# An antibody Fv against an archaeal LysR family transcriptional regulator

The target, an archaeal LysR family regulator or one domain of it: MKLKAKVWLERDGWPLLGEGRARLLEAIDEERSILKAAEKLEMSYRHAWGIIQRVNKAWGEDVVRSARGGKKGGKTELTANGRALLNEYHEKVATLERFLR

The starting antibody: VH: EVQLVESGGGLVQPGGSLRLSCATSGYSISKGFMHWMRQAPGKGLEWVAGISGKTGSTSYADSVKGRFTISVDKSKNTLYLQMNSLRAEDTAVYYCARNLYRTSSLSGTLFNVWGQGTLVTVSS VL: DIQMTQSPSSLSASVGDRVTITCRASQDISGALNWYQQKPGKAPKLLIYYAKYLRSGVPSRFSGSGSGTDYTLTISSLQPEDFATYYCQQSETVPLTFGAGTKVEIK

A model of the two together, with the target as the first chain:
């Protein structure tokens, strides 16, 4: 048998990032589009945007932005703040997975 | 904990070949990018190559493109660097490294975990 | 390719001093800038990622700042264990590139 756990980060008592929200941010980074990320995860655009707004509020920084213009056009990407949050989550999860083995 | 251990370094003549290995434990190599960096004696760090453990997509520095091949063996949880047509300027300590960040993009890469390094010396 | 110009190449300072190291990118990297510490004979160790985020377990005397093309690593009160070479690394675009390094020597 294996021990399993669900974990999430909180800030000042507010839920910030867990597996589901992390998968959304990862999908946005891959697809360069909130709409396509939401479709990949089988959720509505409105629901995905609501998650992003709650993460922004809890983190205190925007986690997505429009990419700068030029050749690629204003496609969506994670901000440096969003990537930092995702890295923090994965480092914490890796630490816990060491204990769960 | 995640551990990376390089091996396969040594002395080789110009034009020769070596294969470096990076044994990975505490982490599945299928979850992110794995990378090779190098550092010539007394010099700075240089990124050499990266591979997505998920998709197998590869990228190379211009200085090694066409001569070096990065690969993974998921069943052995091991990263490789095949180095052909070696030159004196390839002399360096080679490090494998990785991020924990899950993406198929190299954008935003940081190196959370490094191996101890293995020395490759290319000399006549 | 994005060139990373790091300065100074070396510095000497006393324990307790405030130390500042700068890194300039040849084009805007939008905060995609990481800092590493390397001691002789050891692999590099990530200190600060995405310009300003301190990695867990790194002492709070280390801090990072900057945006656009200009980035700074600060050690607020230098300690004997901070003798090392420091590298910046950009991750905005491939190829991933490092600064040439700053060797910090304790007087």
């Amino acid at each position: 048998m294996k021990l399993k756990a669900k974990v999430w980060l909180e800030r000042d008592g507010w839920p910030l990032l867990g597996e589901g929200r992390a998968r959304l941010l990862e999908a946005i980074d891959e697809e360069r589009s909130i709409l396509k990320a939401a479709e990949k995860l089988e959720m509505s655009y409105r629901h995905a945007w609501g998650i992003i707004q709650r993460v922004n509020k809890a983190w205190g920084e925007d986690v997505v932005r429009s990419a700068r213009g030029g050749k690629k056009g204003g496609k969506t990407e994670l901000t440096a703040n969003g990537r930092a949050l995702l890295n923090e989550y994965h480092e914490k999860v890796a630490t816990l997975e060491r204990f769960l083995r | 904990e995640v551990q990376l251990v390089e091996s396969g370094g040594g002395l080789v003549q110009p034009g020769g070949s070596l294969r470096l290995s990076c044994a990975t434990s505490g982490y599945s190599i299928s979850k992110g990018f794995m990378h090779w960096m190098r550092q010539a004696p007394g010099k700075g760090l240089e990124w050499v190559a990266g591979i997505s453990g998920k998709t197998g997509s590869t990228s190379y520095a211009d200085s090694v493109k066409g001569r070096f091949t990065i690969s993974v063996d998921k069943s052995k949880n091991t990263l490789y660097l095949q180095m052909n047509s070696l030159r004196a300027e390839d002399t360096a300590v080679y490090y494998c490294a990785r991020n924990l960040y899950r993406t198929s993009s190299l954008s935003g890469t940081l190196f959370n975990v490094w191996g101890q390094g293995t020395l490759v010396t290319v000399s006549s | 390719d994005i060139q990373m110009t790091q300065s100074p190449s070396s510095l000497s300072a006393s324990v307790g001093d405030r130390v500042t190291i700068t890194c300039r990118a040849s084009q805007d990297i939008s905060g995609a800038l990481n800092w590493y510490q390397q001691k002789p004979g050891k692999a590099p160790k990530l200190l600060i990622y995405y310009a300003k985020y301190l990695r867990s377990g790194v002492p709070s005397r280390f801090s990072g700042s900057g945006s656009g093309t200009d980035y700074t690593l600060t050690i607020s009160s230098l300690q004997p264990e901070d003798f090392a070479t420091y590298y910046c690394q950009q991750s905005e675009t491939v190829p991933l590139t490092f600064g040439a390094g700053t060797k910090v020597e304790i007087k």

Residues are numbered sequentially along each chain, not by an antibody convention. All structures and effects on binding described here are computed predictions, not laboratory measurements.

The site is mostly helical. One target helix presents the acidic Glu26, Asp29 and Glu30 to the third heavy-chain loop, CDR-H3. Another carries the small Ala80 and Ala84 among the polar Asn81, Arg83, Asn87 and Glu91, and meets both antibody chains.

## 1. Heavy-chain position 102

Swapping heavy-chain arginine 102 to lysine, in CDR-H3, leaves predicted binding about the same, and the starting design stays. Arginine rests against target Glu26 and His90, whereas lysine forms a salt bridge with Glu30. Both cations suit this acidic patch, and the trade, with some shifts in neighbouring contacts, appears even.

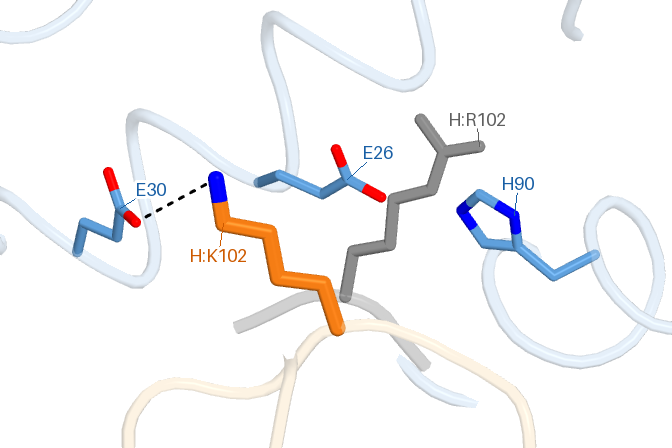
Heavy-chain arginine 102 (gray) to lysine (orange), with target Glu26, Glu30 and His90 in blue. Here and below, any dashes link polar atoms that lie close in one sampled model; the text goes by what most predictions agree on, which may be fewer bonds.

## 2. Light-chain positions 49 and 55

Light-chain tyrosine 49 to phenylalanine, in the framework, and arginine 55 to isoleucine, in CDR-L2, are together predicted to weaken binding greatly. Neither is kept. Tyr49 lies against target Ala84 and Asn87 and hydrogen-bonds to Glu88, while Arg55 pairs with target Glu91. The swaps remove both polar groups, a plausible cost, but the new complex cannot be modelled reliably.

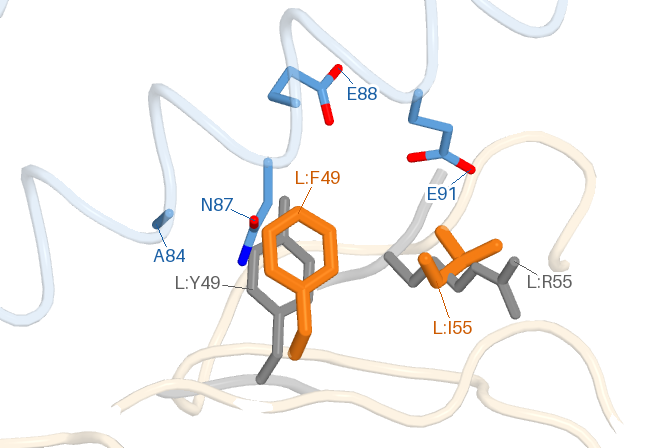
Light-chain tyrosine 49 to phenylalanine and arginine 55 to isoleucine, with target Ala84, Asn87, Glu88 and Glu91.

## 3. Heavy-chain position 107

Heavy-chain serine 107 to threonine, in CDR-H3, is superior by the score and gives the new best design so far. Both side chains only graze target Arg83, so the contacts do not explain why the added methyl group helps.

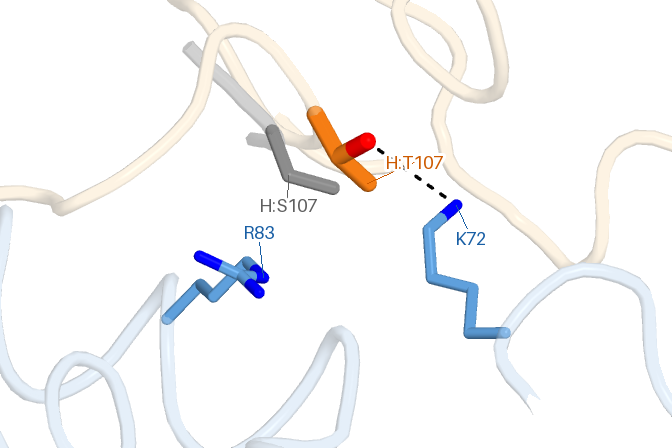
Heavy-chain serine 107 to threonine, with target Lys72 and Arg83.

## 4. Heavy-chain position 103

Changing heavy-chain threonine 103 to arginine, also in CDR-H3, is predicted to weaken binding, so threonine stays. Its hydrogen bond to target Asp29 gives way to a glancing contact with Arg83, and heavy-chain Leu110 and Asn112 lose hold of target Asn87. Arginine could in principle pair with aspartate, but the short hydroxyl side chain seems better placed.

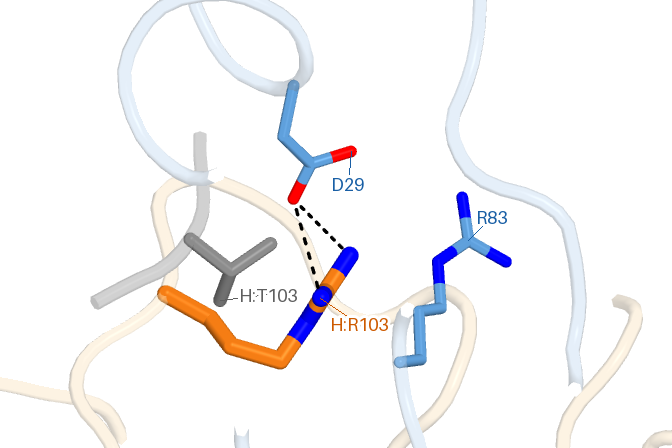
Heavy-chain threonine 103 to arginine, with target Asp29 and Arg83.

## 5. Heavy-chain position 26 and light-chain position 53

This candidate combines heavy-chain glycine 26 to glutamine, in CDR-H1, with light-chain tyrosine 53 to lysine, in CDR-L2. It is far inferior by the score and is set aside. Gly26 has no lasting contact with the target, while Tyr53 lies on target Trp59 and Ala84 and hydrogen-bonds to Asn81. Losing that ring may matter, but the new arrangement is uncertain and the glycine swap could also disturb its loop.

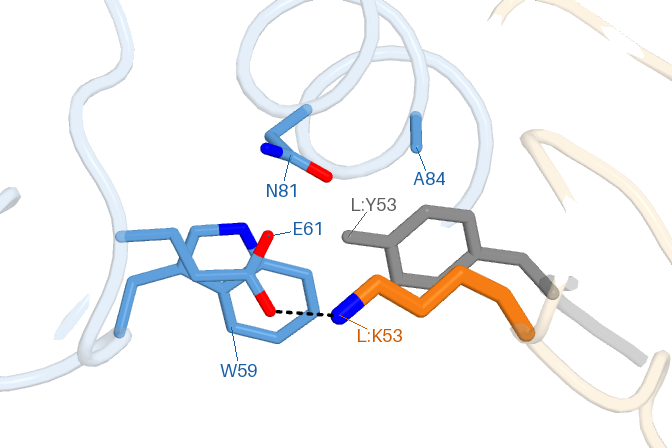
Light-chain tyrosine 53 to lysine, with target Trp59, Glu61, Asn81 and Ala84.

## 6. Heavy-chain position 102 and light-chain position 32

Heavy-chain arginine 102 to leucine, with light-chain alanine 32 to tyrosine in CDR-L1, is predicted to strengthen binding. Both swaps carry forward.

Where alanine makes no stable contact, Tyr32 packs against target Ala80 and Arg83 and hydrogen-bonds to Arg83 and the backbone of Leu78 and Ala80. Leu102 gives up arginine's contact with target Glu26. Elsewhere, heavy-chain Glu1 and Leu100 lose contacts, and heavy-chain Lys54 leaves the like charge of target Lys40. The tyrosine is the likelier source of the gain, though this pair does not isolate it.

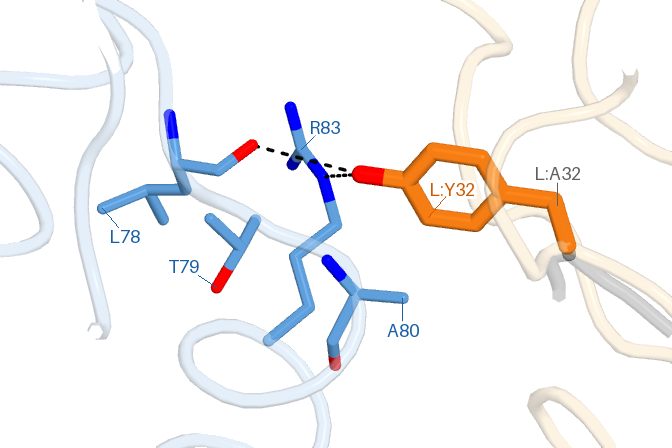
Light-chain alanine 32 to tyrosine, with target Leu78, Thr79, Ala80 and Arg83.

## 7. Heavy-chain position 102 and light-chain position 49

Swapping heavy-chain leucine 102 to tyrosine and light-chain tyrosine 49 to glutamine yields a candidate superior by the score, now the best design so far. Unlike the disengaged leucine, Tyr102 lies along target Glu26 and Glu30 and hydrogen-bonds to the latter. Gln49 replaces ring packing on target Ala84 and Asn87 with a hydrogen bond to Asn87, a natural partner for another amide. Either swap, or both, may supply the benefit.

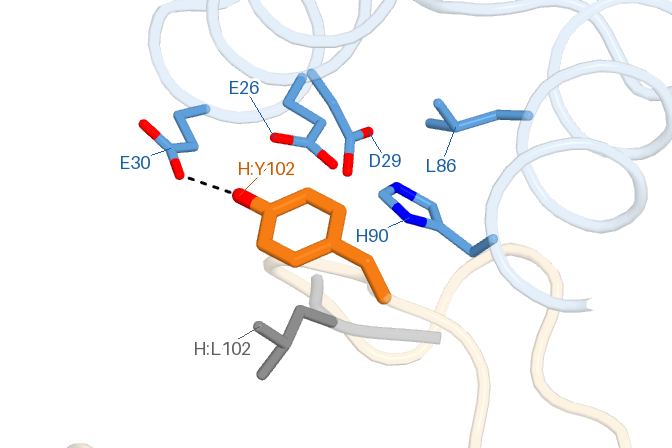
Heavy-chain leucine 102 to tyrosine, with target Glu26, Asp29, Glu30, Leu86 and His90.

## 8. Heavy-chain position 110 and light-chain position 32

Heavy-chain leucine 110 to serine, in CDR-H3, plus light-chain tyrosine 32 to valine is predicted to weaken binding sharply, and the pair is dropped. Leu110 only brushes target Asn87, and serine loses even that. Val32, short and without a hydroxyl, reduces the tyrosine's network to a faint touch on target Ala80. Heavy-chain Tyr101 and Tyr102 also lose their hydrogen bonds to target Glu91 and Glu30, so the cost may span both chains.

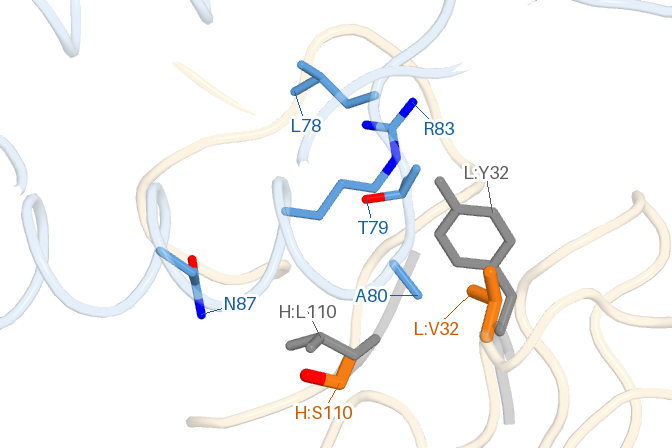
Light-chain tyrosine 32 to valine and heavy-chain leucine 110 to serine, with target Leu78, Ala80, Arg83 and Asn87.

## 9. Light-chain positions 32 and 49

Returning light-chain tyrosine 32 to alanine and glutamine 49 to tyrosine is far inferior by the score, and neither swap is retained. Ala32 loses the contacts with target Leu78, Ala80 and Arg83. Tyr49 covers target Ala84 and Asn87 and hydrogen-bonds to Asn87 and Glu88, and light-chain Arg55 regains its salt bridge to target Glu91. These additions apparently cannot offset what is lost.

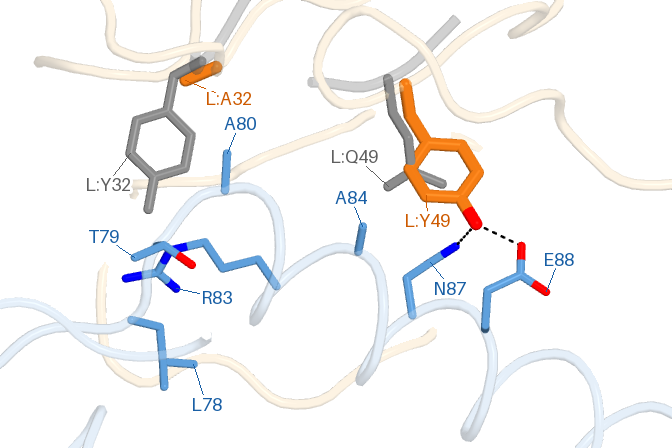
Light-chain tyrosine 32 to alanine and glutamine 49 to tyrosine, with target Leu78, Ala80, Arg83, Ala84, Asn87 and Glu88.

## 10. Light-chain position 49

On its own, light-chain glutamine 49 to histidine is predicted to weaken binding greatly, so glutamine remains. Histidine loses the hydrogen bond to target Asn87 and merely skims that residue and Ala84. Light-chain Tyr50 picks up a bond to target Asn87, but heavy-chain Tyr101, Tyr102 and Ser104 all give up contacts. The rigid imidazole probably cannot reproduce the geometry of the flexible amide.

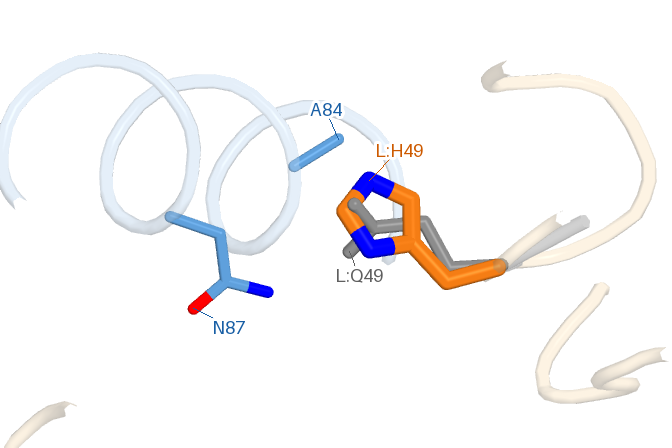
Light-chain glutamine 49 to histidine, with target Ala84 and Asn87.

## 11. Heavy-chain position 101 and light-chain position 53

With heavy-chain tyrosine 101 to threonine, in CDR-H3, and light-chain tyrosine 53 to isoleucine, the candidate is far inferior by the score and is discarded. Thr101 still touches target Asn87 and now hydrogen-bonds to it, but lacks tyrosine's bond to Glu91. Ile53 hardly reaches target Asn81 and Ala84, losing the Asn81 hydrogen bond and the packing on Trp59. Light-chain Gln49 and Lys52 also lose their polar partners. Shorter reach at either position could be responsible.

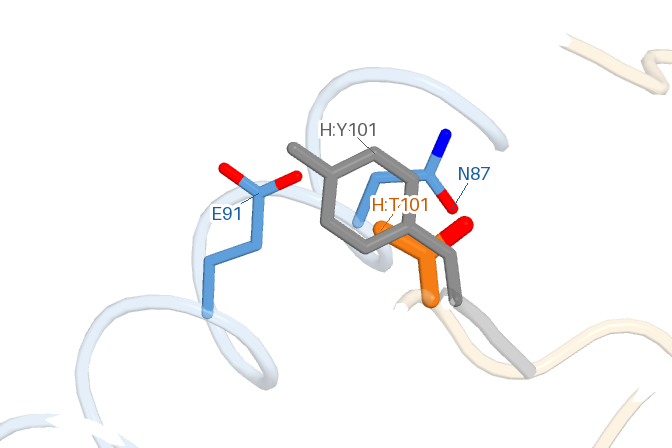
Heavy-chain tyrosine 101 to threonine, with target Asn87 and Glu91.

## 12. Heavy-chain position 107

Heavy-chain threonine 107 to tryptophan is predicted to weaken binding and is not adopted. Threonine only grazes target Arg83, whereas the indole settles against Lys72 and Glu77, and other antibody residues gain contacts with target Glu91. These added contacts do not explain the decline, although the bulky ring may strain the loop.

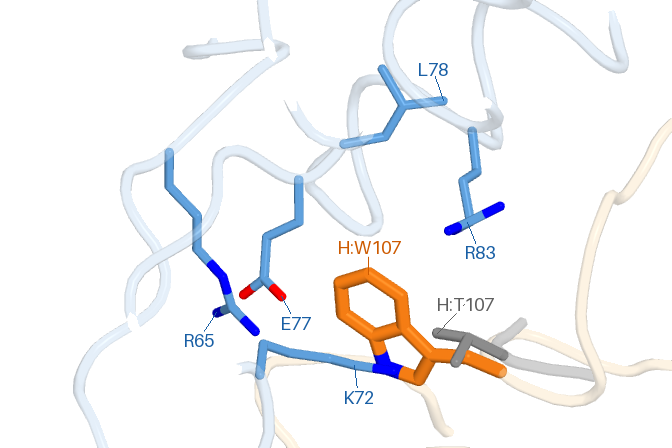
Heavy-chain threonine 107 to tryptophan, with target Lys72, Glu77 and Arg83.

## 13. Light-chain position 32

The single swap of light-chain tyrosine 32 to arginine is far inferior by the score, and tyrosine stays. No dependable model of the complex emerges to show what replaces its contacts with target Leu78, Ala80 and Arg83. Losing the ring and bringing a positive charge near Arg83 are both plausible penalties.

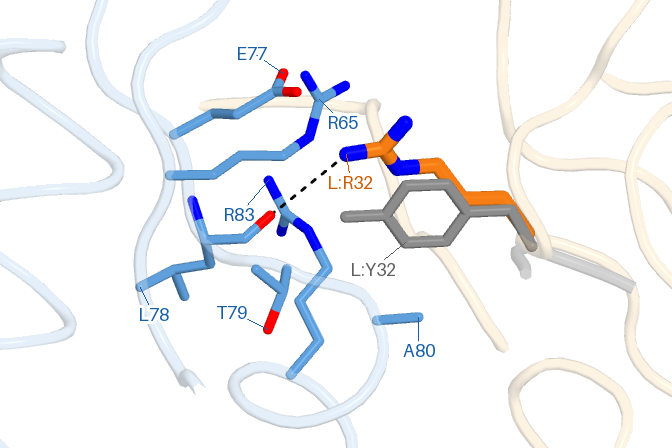
Light-chain tyrosine 32 to arginine, with target Arg65, Leu78, Ala80 and Arg83.

## 14. Heavy-chain position 104 and light-chain position 32

Heavy-chain serine 104 to arginine, in CDR-H3, and light-chain tyrosine 32 to methionine are jointly predicted to weaken binding, leaving the best design so far unchanged. Arg104 trades serine's hydrogen bonds with target Asp29 for salt bridges to Glu26 and Glu30, while heavy-chain Tyr102 loses its hold on target Glu30. Met32 keeps the packing on target Ala80 and Arg83 without the hydrogen bonds. That packing may be why the decline is milder than in the candidates with valine or alanine here, though the accompanying swaps differ.

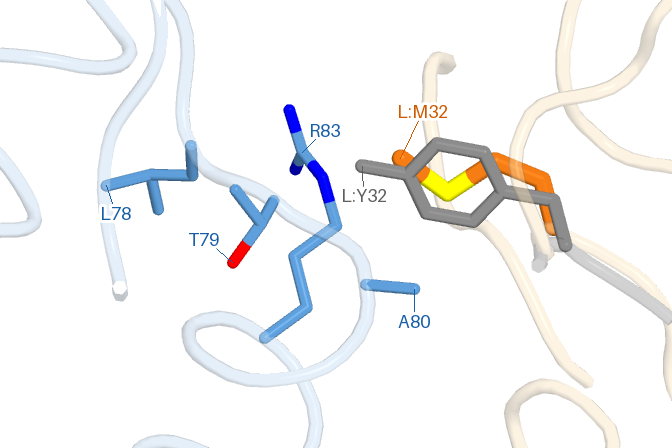
Light-chain tyrosine 32 to methionine, with target Leu78, Thr79, Ala80 and Arg83.

## 15. Light-chain positions 49 and 53

Light-chain glutamine 49 to tyrosine with tyrosine 53 to glutamine is predicted to weaken binding severely, and neither is kept. Both new side chains rest on target Ala84, but the hydrogen bonds to Asn87 and Asn81 disappear, as does the packing on Trp59. Ring and amide apparently cannot exchange places.

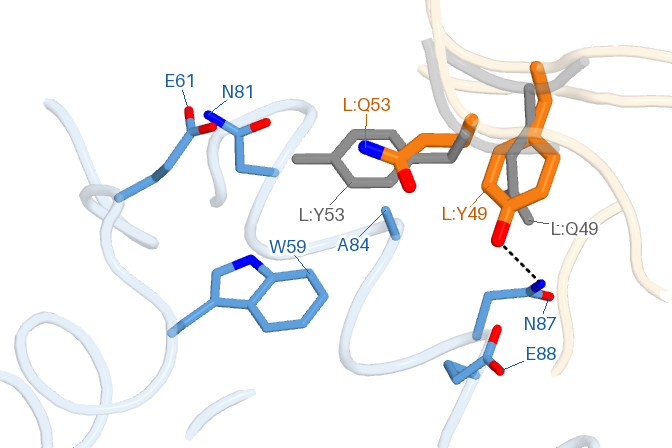
Light-chain tyrosine 53 to glutamine and glutamine 49 to tyrosine, with target Trp59, Asn81, Ala84 and Asn87.

## The best design and what the target favors

Candidate 7 is the best of the series, far superior to the start by the score and with a confidently modelled interface. Its net changes are heavy-chain arginine 102 to tyrosine and serine 107 to threonine, and light-chain alanine 32 to tyrosine and tyrosine 49 to glutamine.

Its sequence: VH: EVQLVESGGGLVQPGGSLRLSCATSGYSISKGFMHWMRQAPGKGLEWVAGISGKTGSTSYADSVKGRFTISVDKSKNTLYLQMNSLRAEDTAVYYCARNLYYTSSLTGTLFNVWGQGTLVTVSS VL: DIQMTQSPSSLSASVGDRVTITCRASQDISGYLNWYQQKPGKAPKLLIQYAKYLRSGVPSRFSGSGSGTDYTLTISSLQPEDFATYYCQQSETVPLTFGAGTKVEIK

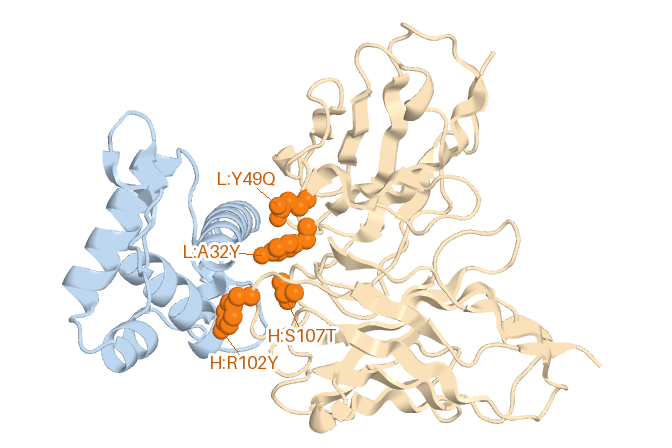
The whole final complex, with the target pale blue, the antibody pale orange and side chains that differ from the start as orange spheres.

The predictions favor side chains that pack and hydrogen-bond at once. Light-chain Tyr32 covers target Ala80 and Arg83 while bonding to the nearby backbone, and light-chain Tyr53 spans target Trp59, Asn81 and Ala84. Light-chain Tyr50 adds packing over the target's alanines, and light-chain Lys52 pairs with target Glu61. At light-chain position 49, the preference is for a flexible amide that reaches target Asn87. Single swaps support Tyr32 and Gln49, whereas the evidence for Tyr53 comes only from pairs.

On the heavy chain, the favored design meets acids with neutral hydroxyl-bearing residues: Tyr101 at target Glu91, Tyr102 at target Glu26 and Glu30, and Ser104 at target Asp29. Threonine is preferred to arginine at heavy-chain position 103, and to serine or tryptophan at 107.

The predictions argue against replacing these tyrosines with smaller or charged residues, putting histidine in place of light-chain Gln49, or adding arginine simply because acids lie nearby. Extra bulk or a new salt bridge does not by itself improve predicted binding, particularly when well-placed hydrogen bonds are lost in exchange.